Substitutions in a minibinder against phosphoribosyl-AMP cyclohydrolase

The target was phosphoribosyl-AMP cyclohydrolase from Pseudomonadota.

Target sequence: MDKQAKVLEFLKSWTDGVISIGKTYQRDGDFQEGAEFFLNTHYAFGENEVLFKPTFTKDVIFRNSFNQALSYFVSGSISEDRGFAIRPWKKIELHDQPNLIIEGDVVVVMGALDFYHFESEVSSIVSFTFVLKEFEGRFKIIVHHSSPVMDINF

Starting binder sequence: MSREYLEKKSDVDLIQMLWDLQDAIYWYKKKIEKKGIVANYDDPNYKKLRDDEEDVFEEIKRR

Structure prediction before any mutation:
Amino acid sequence: MDKQAKVLEFLKSWTDGVISIGKTYQRDGDFQEGAEFFLNTHYAFGENEVLFKPTFTKDVIFRNSFNQALSYFVSGSISEDRGFAIRPWKKIELHDQPNLIIEGDVVVVMGALDFYHFESEVSSIVSFTFVLKEFEGRFKIIVHHSSPVMDINF
Amino acid sequence: MSREYLEKKSDVDLIQMLWDLQDAIYWYKKKIEKKGIVANYDDPNYKKLRDDEEDVFEEIKRR
Repeated sequence: MDKQAKVLEFLKSWTDGVISIGKTYQRDGDFQEGAEFFLNTHYAFGENEVLFKPTFTKDVIFRNSFNQALSYFVSGSISEDRGFAIRPWKKIELHDQPNLIIEGDVVVVMGALDFYHFESEVSSIVSFTFVLKEFEGRFKIIVHHSSPVMDINF
Repeated sequence: MSREYLEKKSDVDLIQMLWDLQDAIYWYKKKIEKKGIVANYDDPNYKKLRDDEEDVFEEIKRR
């Protein structure tokens, strides 16, 4: 499988993973365990240093440890966190074709995602940068930065 | 919400405010649904939430 196809597969896995956490939350399941699995699957916390700046963090800006990232996705020890994955989201999808820079076993991905809330017919657009590195044939995130796009997709 | 109040908010704050309002609408509808009530604009609580959502949405569009 070429690297572009693997990146698209990774992005699908990531978006499906966030949705899956939210669905688990809605049915009163173990969404905490689901989020831990999601992070271990998609972020290289067990293999590498990880740098993470989520969209809305202000007090603890960077979420460079597993527990800091977990708090962002499902709420926890960091008081500003509302649980990005447990709002929940109706749908998350690629806004456009992502932009890639391929350098050996590292791929830099810059793209945008459409986030659809249950109470809105329009999406919110969030741009992202992923730096992906291959570990035993799987891509994982070593850098994640995101910011909002000041435009609402109608 | 007043336009003057919203104009002072950062881009990030506006997006977060929009998401917070959408969450509030979702959970408000769940709450009244348990009482057998369908949300509509005659409900002043629902109307306020939707009006605030529209105000924030329009400010985002102006940026």

All structures and outcomes described here were predicted by computation, and none was measured in an experiment.

Round 1 made the substitutions D11T/D23S/F57I in the starting binder, and the predicted effect was positive. On helix 2, T11 still touched target M150. Position 23 traded a salt bridge with target R87 and a hydrogen bond to target H117 for a hydrogen bond to the R87 backbone. On helix 3, I57 lacked the phenylalanine's steady contacts with target I152 and F154. No single substitution could be credited, and all three passed into the current lead.

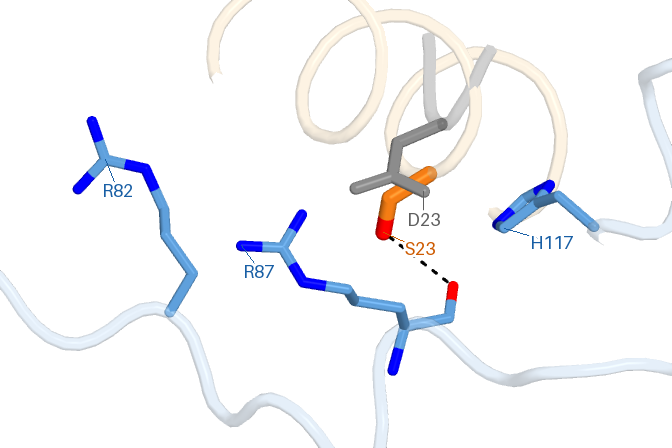
Binder D23S beside target R82, R87 and H117, with the old side chain gray, the new one orange and target residues blue. Throughout, dashed lines are the polar contacts of just the one model drawn; the description keeps to bonds found in a majority of the models.

Round 2 tried T11W/W19Q, with a strongly negative predicted effect. The variant could not be placed reliably on the target. In the current lead, binder W19 on helix 2 lay against target F56, F84, R87, W89, S124 and V126 and hydrogen-bonded to S124. Glutamine probably could not fill this largely hydrophobic site, although the added bulk beside target M150 at position 11 may also have mattered.

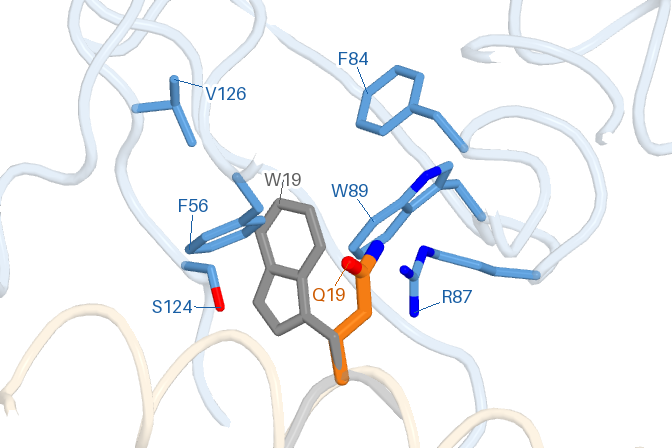
Binder W19Q, overlaid on the earlier pose, with target F56, F84, R87, W89, S124 and V126.

In round 3, A24D/W27F on helix 2 had a positive predicted effect. Alanine 24 had no lasting partner, whereas aspartate formed a salt bridge with target R82. Phenylalanine 27 gave up the tryptophan's hydrogen bond to the target R87 backbone but rested against that residue, as well as target Y25 and P88. The new charge pair, the smaller ring or both may have helped. This variant became the current lead.

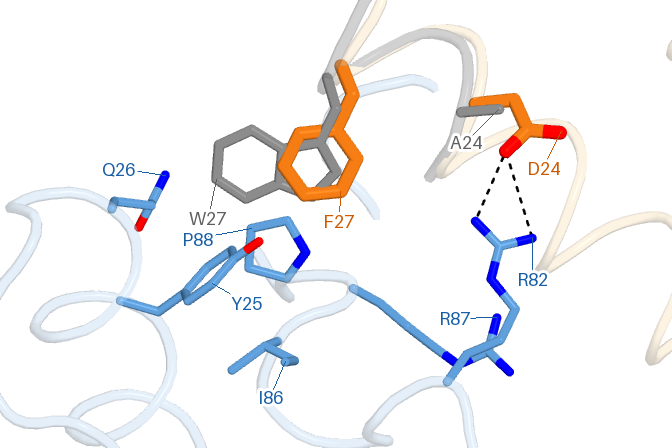
Binder A24D/W27F with target Y25, Q26, R82, I86, R87 and P88.

Round 4 introduced D20K/Q22R. The predicted effect was sharply negative, and no dependable binding arrangement emerged. Binder D20 had formed salt bridges with target R82 and R87, while Q22, on the same helix, had touched target H117 and E119. A lysine facing those arginines would be expected to repel them, though its share could not be separated from that of Q22R.

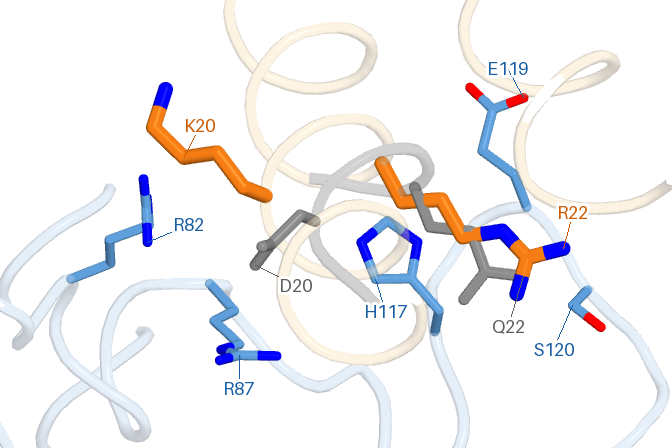
Binder D20K/Q22R with target R82, R87, H117, E119 and S120.

For I15L, in round 5, the predicted effect was neutral. Leucine at this helix 2 position met the same target residues as isoleucine: F56, P148, M150 and I152. This nonpolar patch apparently accepted either branching pattern, and the current lead kept I15.

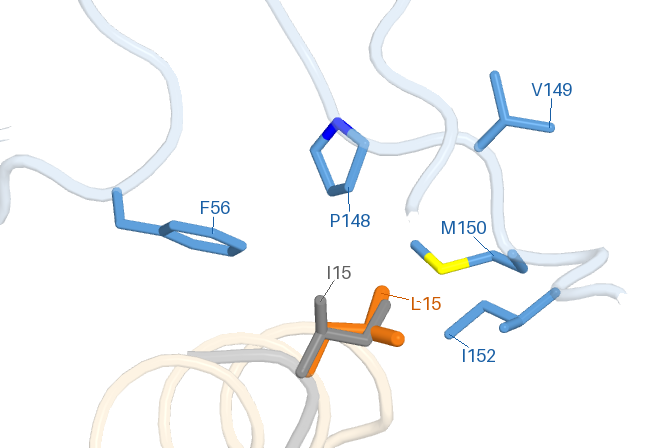
Binder I15L with target F56, P148, V149, M150 and I152.

Round 6 combined W19I/D20E/Y26K and gave a large negative predicted effect, leaving the binder's placement uncertain. The substitutions removed the broad ring at position 19 and lengthened the acid facing target R82 and R87. They also removed binder Y26, which had hydrogen-bonded to target Q26 and leaned on target P88, H117 and F118. Losing so much aromatic surface from helix 2 was a plausible cause.

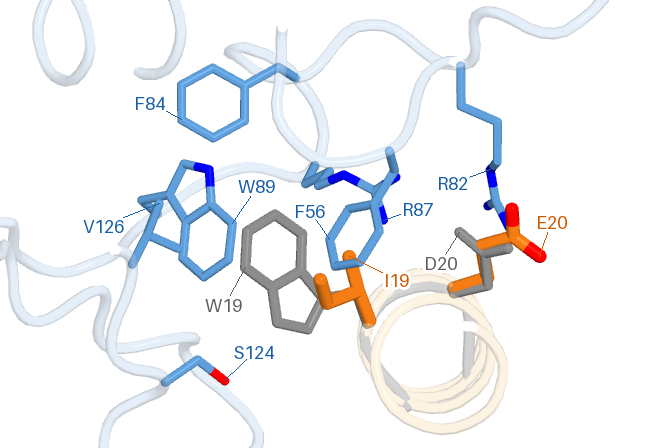
Binder W19I/D20E, overlaid on the earlier pose, with target F56, R82, F84, R87, W89, S124 and V126.

Round 7 tested T11D/V12F, whose predicted effect was negligible. Aspartate 11 stayed against target M150. At position 12, phenylalanine retained the valine's contacts with target F56 and P148 and reached T55 in place of M150. This end of helix 2 seemed to have room for a ring without rewarding it, and neither substitution was kept.

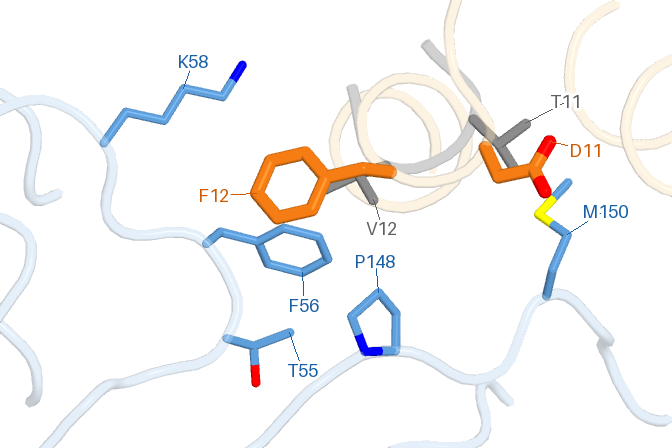
Binder T11D/V12F with target T55, F56, K58, P148 and M150.

Round 8 made D24H alone, and the prediction was negative. Histidine lost the salt bridge with target R82 and found no stable contact of its own. Although packing shifted elsewhere too, the simplest inference was that the charge pair was useful, so D24 stayed.

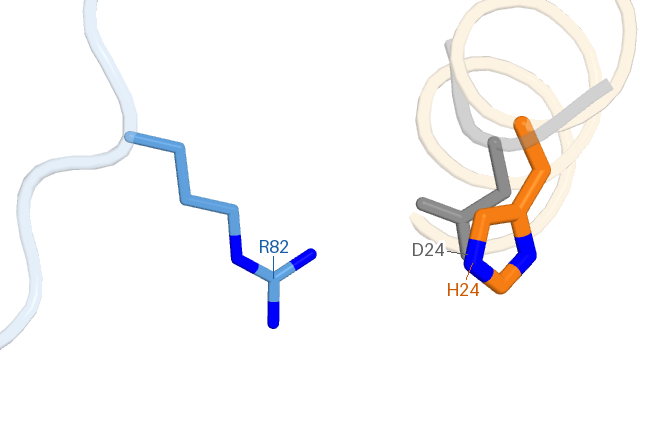
Binder D24H with target R82.

With D13Q/D20Y/I25Y in round 9, the predicted effect was strongly negative. Along helix 2, position 13 lost its salt bridge with target K58, and position 25 lost contact with target E119. Tyrosine 20 lay against target R82 and R87 but could not pair with their charges. The missing acid at position 20 was a likely contributor, though the substitutions were not tested separately.

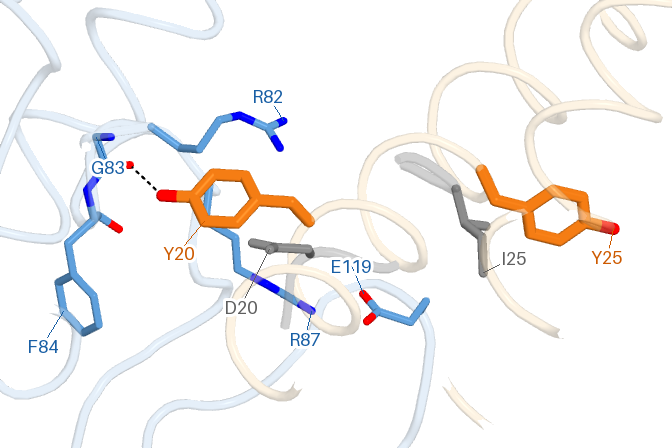
Binder D20Y/I25Y with target R82, G83, F84, R87 and E119.

Round 10 brought Q22E, which was essentially neutral in the prediction. Glutamate remained against target H117 and E119 and added hydrogen bonds to target S120 and the backbone of that loop. Meanwhile, the salt bridge between binder D13 and target K58 disappeared. That loss, or the cost of placing an acid near E119, may have offset the gains. The current lead retained Q22.

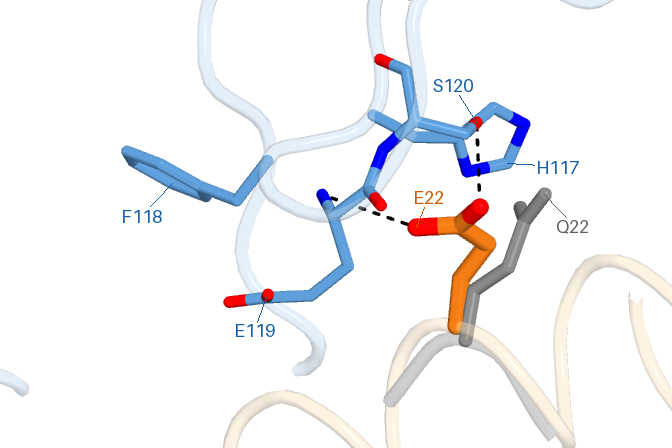
Binder Q22E with target H117, F118, E119 and S120.

Round 11 tried D24E/Y26H/F27M, and a large negative predicted effect followed. Glutamate 24 kept the charge but lost the salt bridge with target R82, suggesting that length mattered. Histidine 26 hydrogen-bonded to target E119 and still touched F118, but left target Q26, P88 and H117. Methionine 27 held only target Y25. Both ring replacements thus withdrew from target P88, which may have added to the cost.

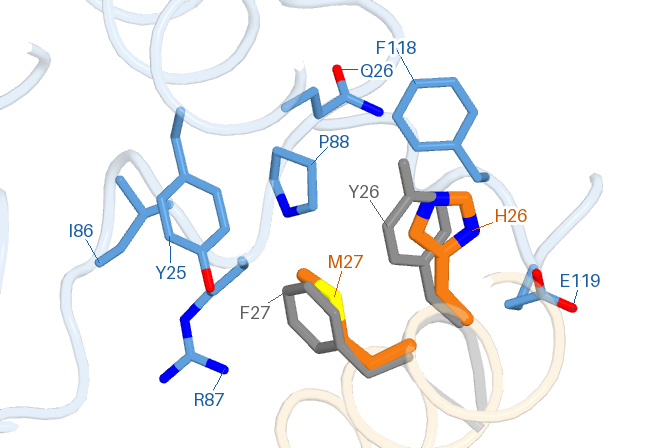
Binder Y26H/F27M with target Y25, Q26, I86, R87, P88, F118 and E119.

In round 12, the predicted effect of D20S/S23N/E53H was heavily negative. The modelled complex was too uncertain to show new contacts. Serine could not replace the salt bridges of binder D20, and asparagine may have fitted poorly where S23 had bonded to the target R87 backbone. Binder E53, on helix 3, had only grazed target E119 and seemed a less likely cause.

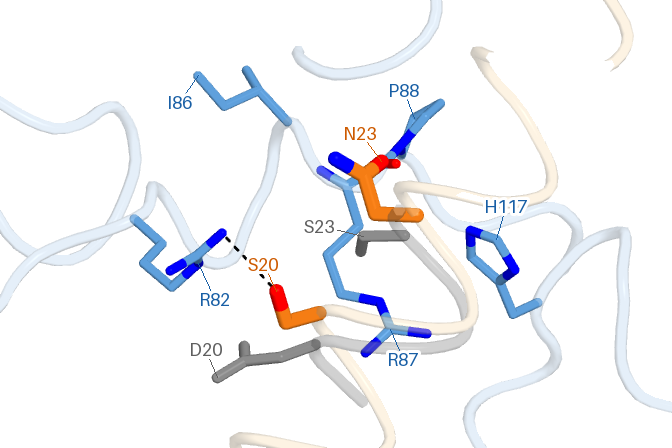
Binder D20S/S23N with target R82, I86, R87, P88 and H117.

Round 13 paired Q16L/D20E, with a strongly negative predicted effect. Leucine 16 touched target F56, as glutamine had from the same spot on helix 2. Glutamate 20 kept the salt bridge with target R82 but lost the one with R87. The shorter aspartate probably positioned its charge better between the arginines, although a cost from Q16L could not be excluded.

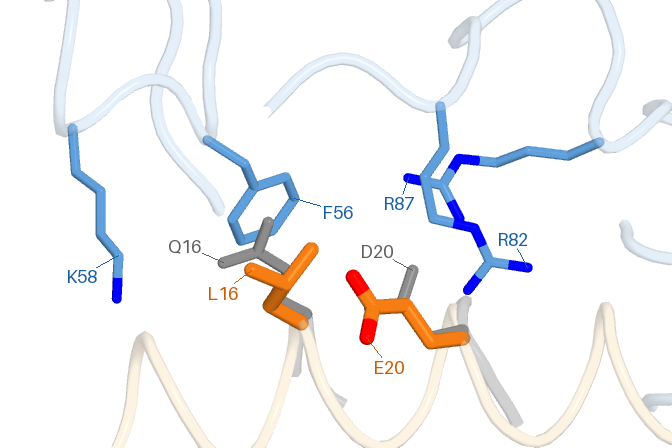
Binder Q16L/D20E with target F56, K58, R82 and R87.

Round 14 made V12Y/Q16A/W19Y, and the prediction was again sharply negative. Tyrosine 12 added a hydrogen bond to the target T55 backbone, and alanine 16 still reached target F56. Tyrosine 19 kept target F56, W89 and S124 as neighbours but lost F84, R87, V126 and the hydrogen bond to S124. With the caveat that other positions changed too, a single ring appeared too small for this site.

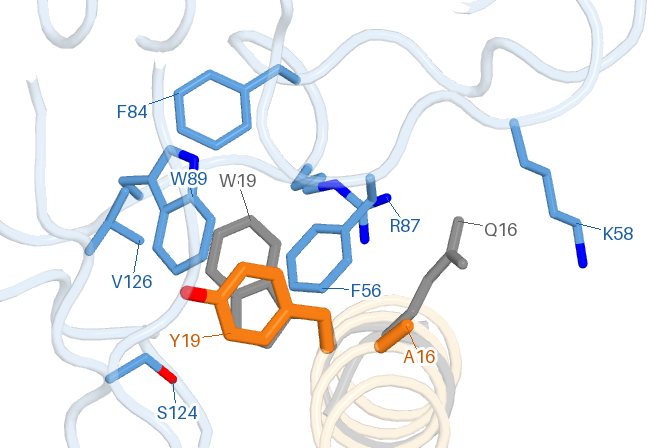
Binder Q16A/W19Y with target F56, K58, F84, R87, W89, S124 and V126.

Q22E/S23D, in round 15, had a large negative predicted effect. Glutamate 22 hydrogen-bonded to target S120, while aspartate 23 exchanged the serine's bond to the target R87 backbone for salt bridges with R82 and R87. Those contacts did not readily explain the result. Because Q22E alone had been neutral, suspicion fell on S23D or the combination, perhaps through crowding of negative charge near binder D20 and D24.

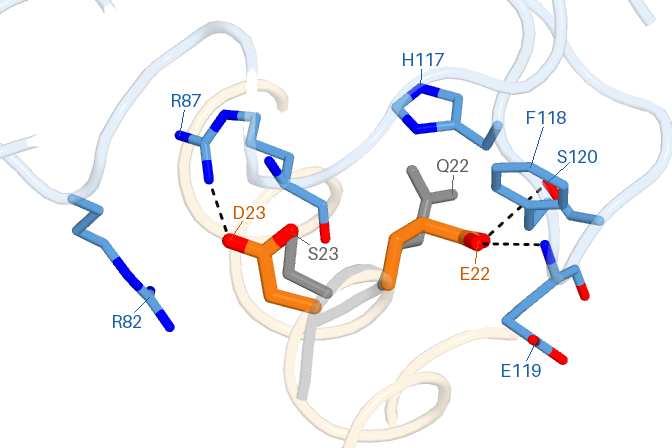
Binder Q22E/S23D with target R82, R87, H117, F118, E119 and S120.

Round 16 tested T11P/I15L and left the prediction about unchanged. Proline 11 still touched target M150, while leucine 15 kept target F56 and P148 but lost M150 and I152. Proline is often tolerated near the start of a helix, which may have applied here. The design from round 3 remained the current lead.

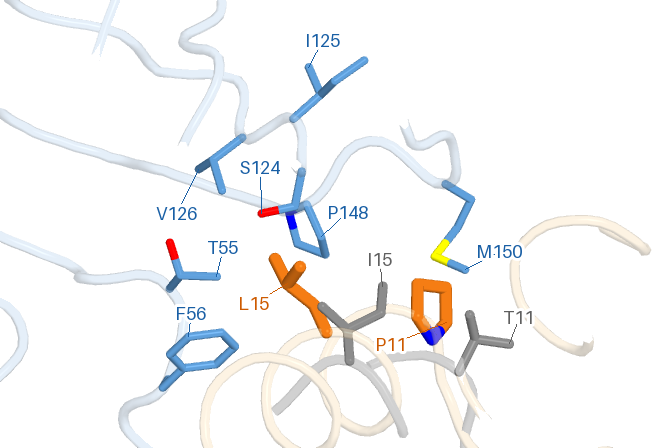
Binder T11P/I15L with target T55, F56, S124, I125, V126, P148 and M150.

Round 17 introduced V12S, for which the predicted effect was positive. Valine had touched target F56, P148 and M150, whereas serine touched only M150, so the contacts did not account for the gain. A small polar side chain may simply have suited this end of the helix. The substitution was kept.

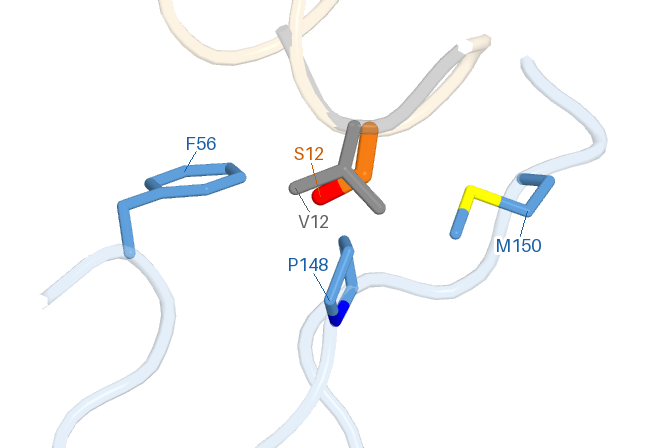
Binder V12S with target F56, P148 and M150.

The best design overall carried D11T/V12S/D23S/A24D/W27F/F57I. Relative to the start, the predicted effect was strongly positive, and the interface was modelled with confidence.

Final binder sequence: MSREYLEKKSTSDLIQMLWDLQSDIYFYKKKIEKKGIVANYDDPNYKKLRDDEEDVIEEIKRR

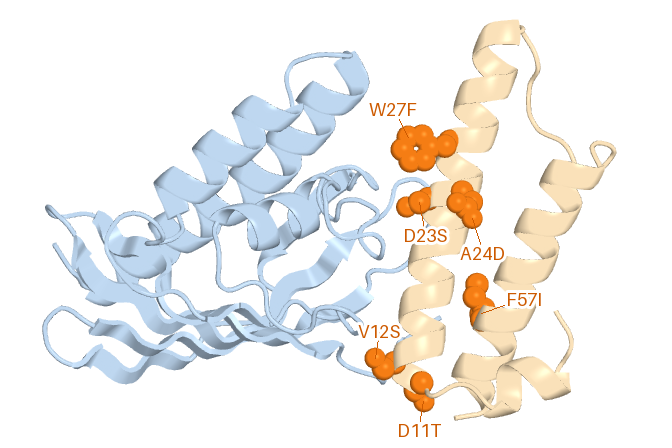
The whole final complex, with the target pale blue, the binder pale orange and side chains that differ from the start as orange spheres.

The predictions favored an interface carried by binder helix 2, with tryptophan at position 19 filling the site around target F56, F84 and W89. They also favored short acids at positions 20 and 24, with D20 pairing with target R82 and R87 and D24 with R82. Between them, the best design used a small neutral serine at 23 to bond to the R87 backbone. Aromatic Y26 and F27 covered the surface around target Y25, P88 and F118, and an aliphatic side chain at 15 met target F56. Position 11 was tolerant, serine was preferred to valine at 12, and helix 3 added packing against target F154.

The changes to avoid, by these predictions, were shrinking W19, altering the charge or length of D20 or D24, replacing the aromatic pair at 26 and 27, and placing acids at both 22 and 23. Most of those warnings came from combined substitutions, so they applied more firmly to the combinations than to any single residue.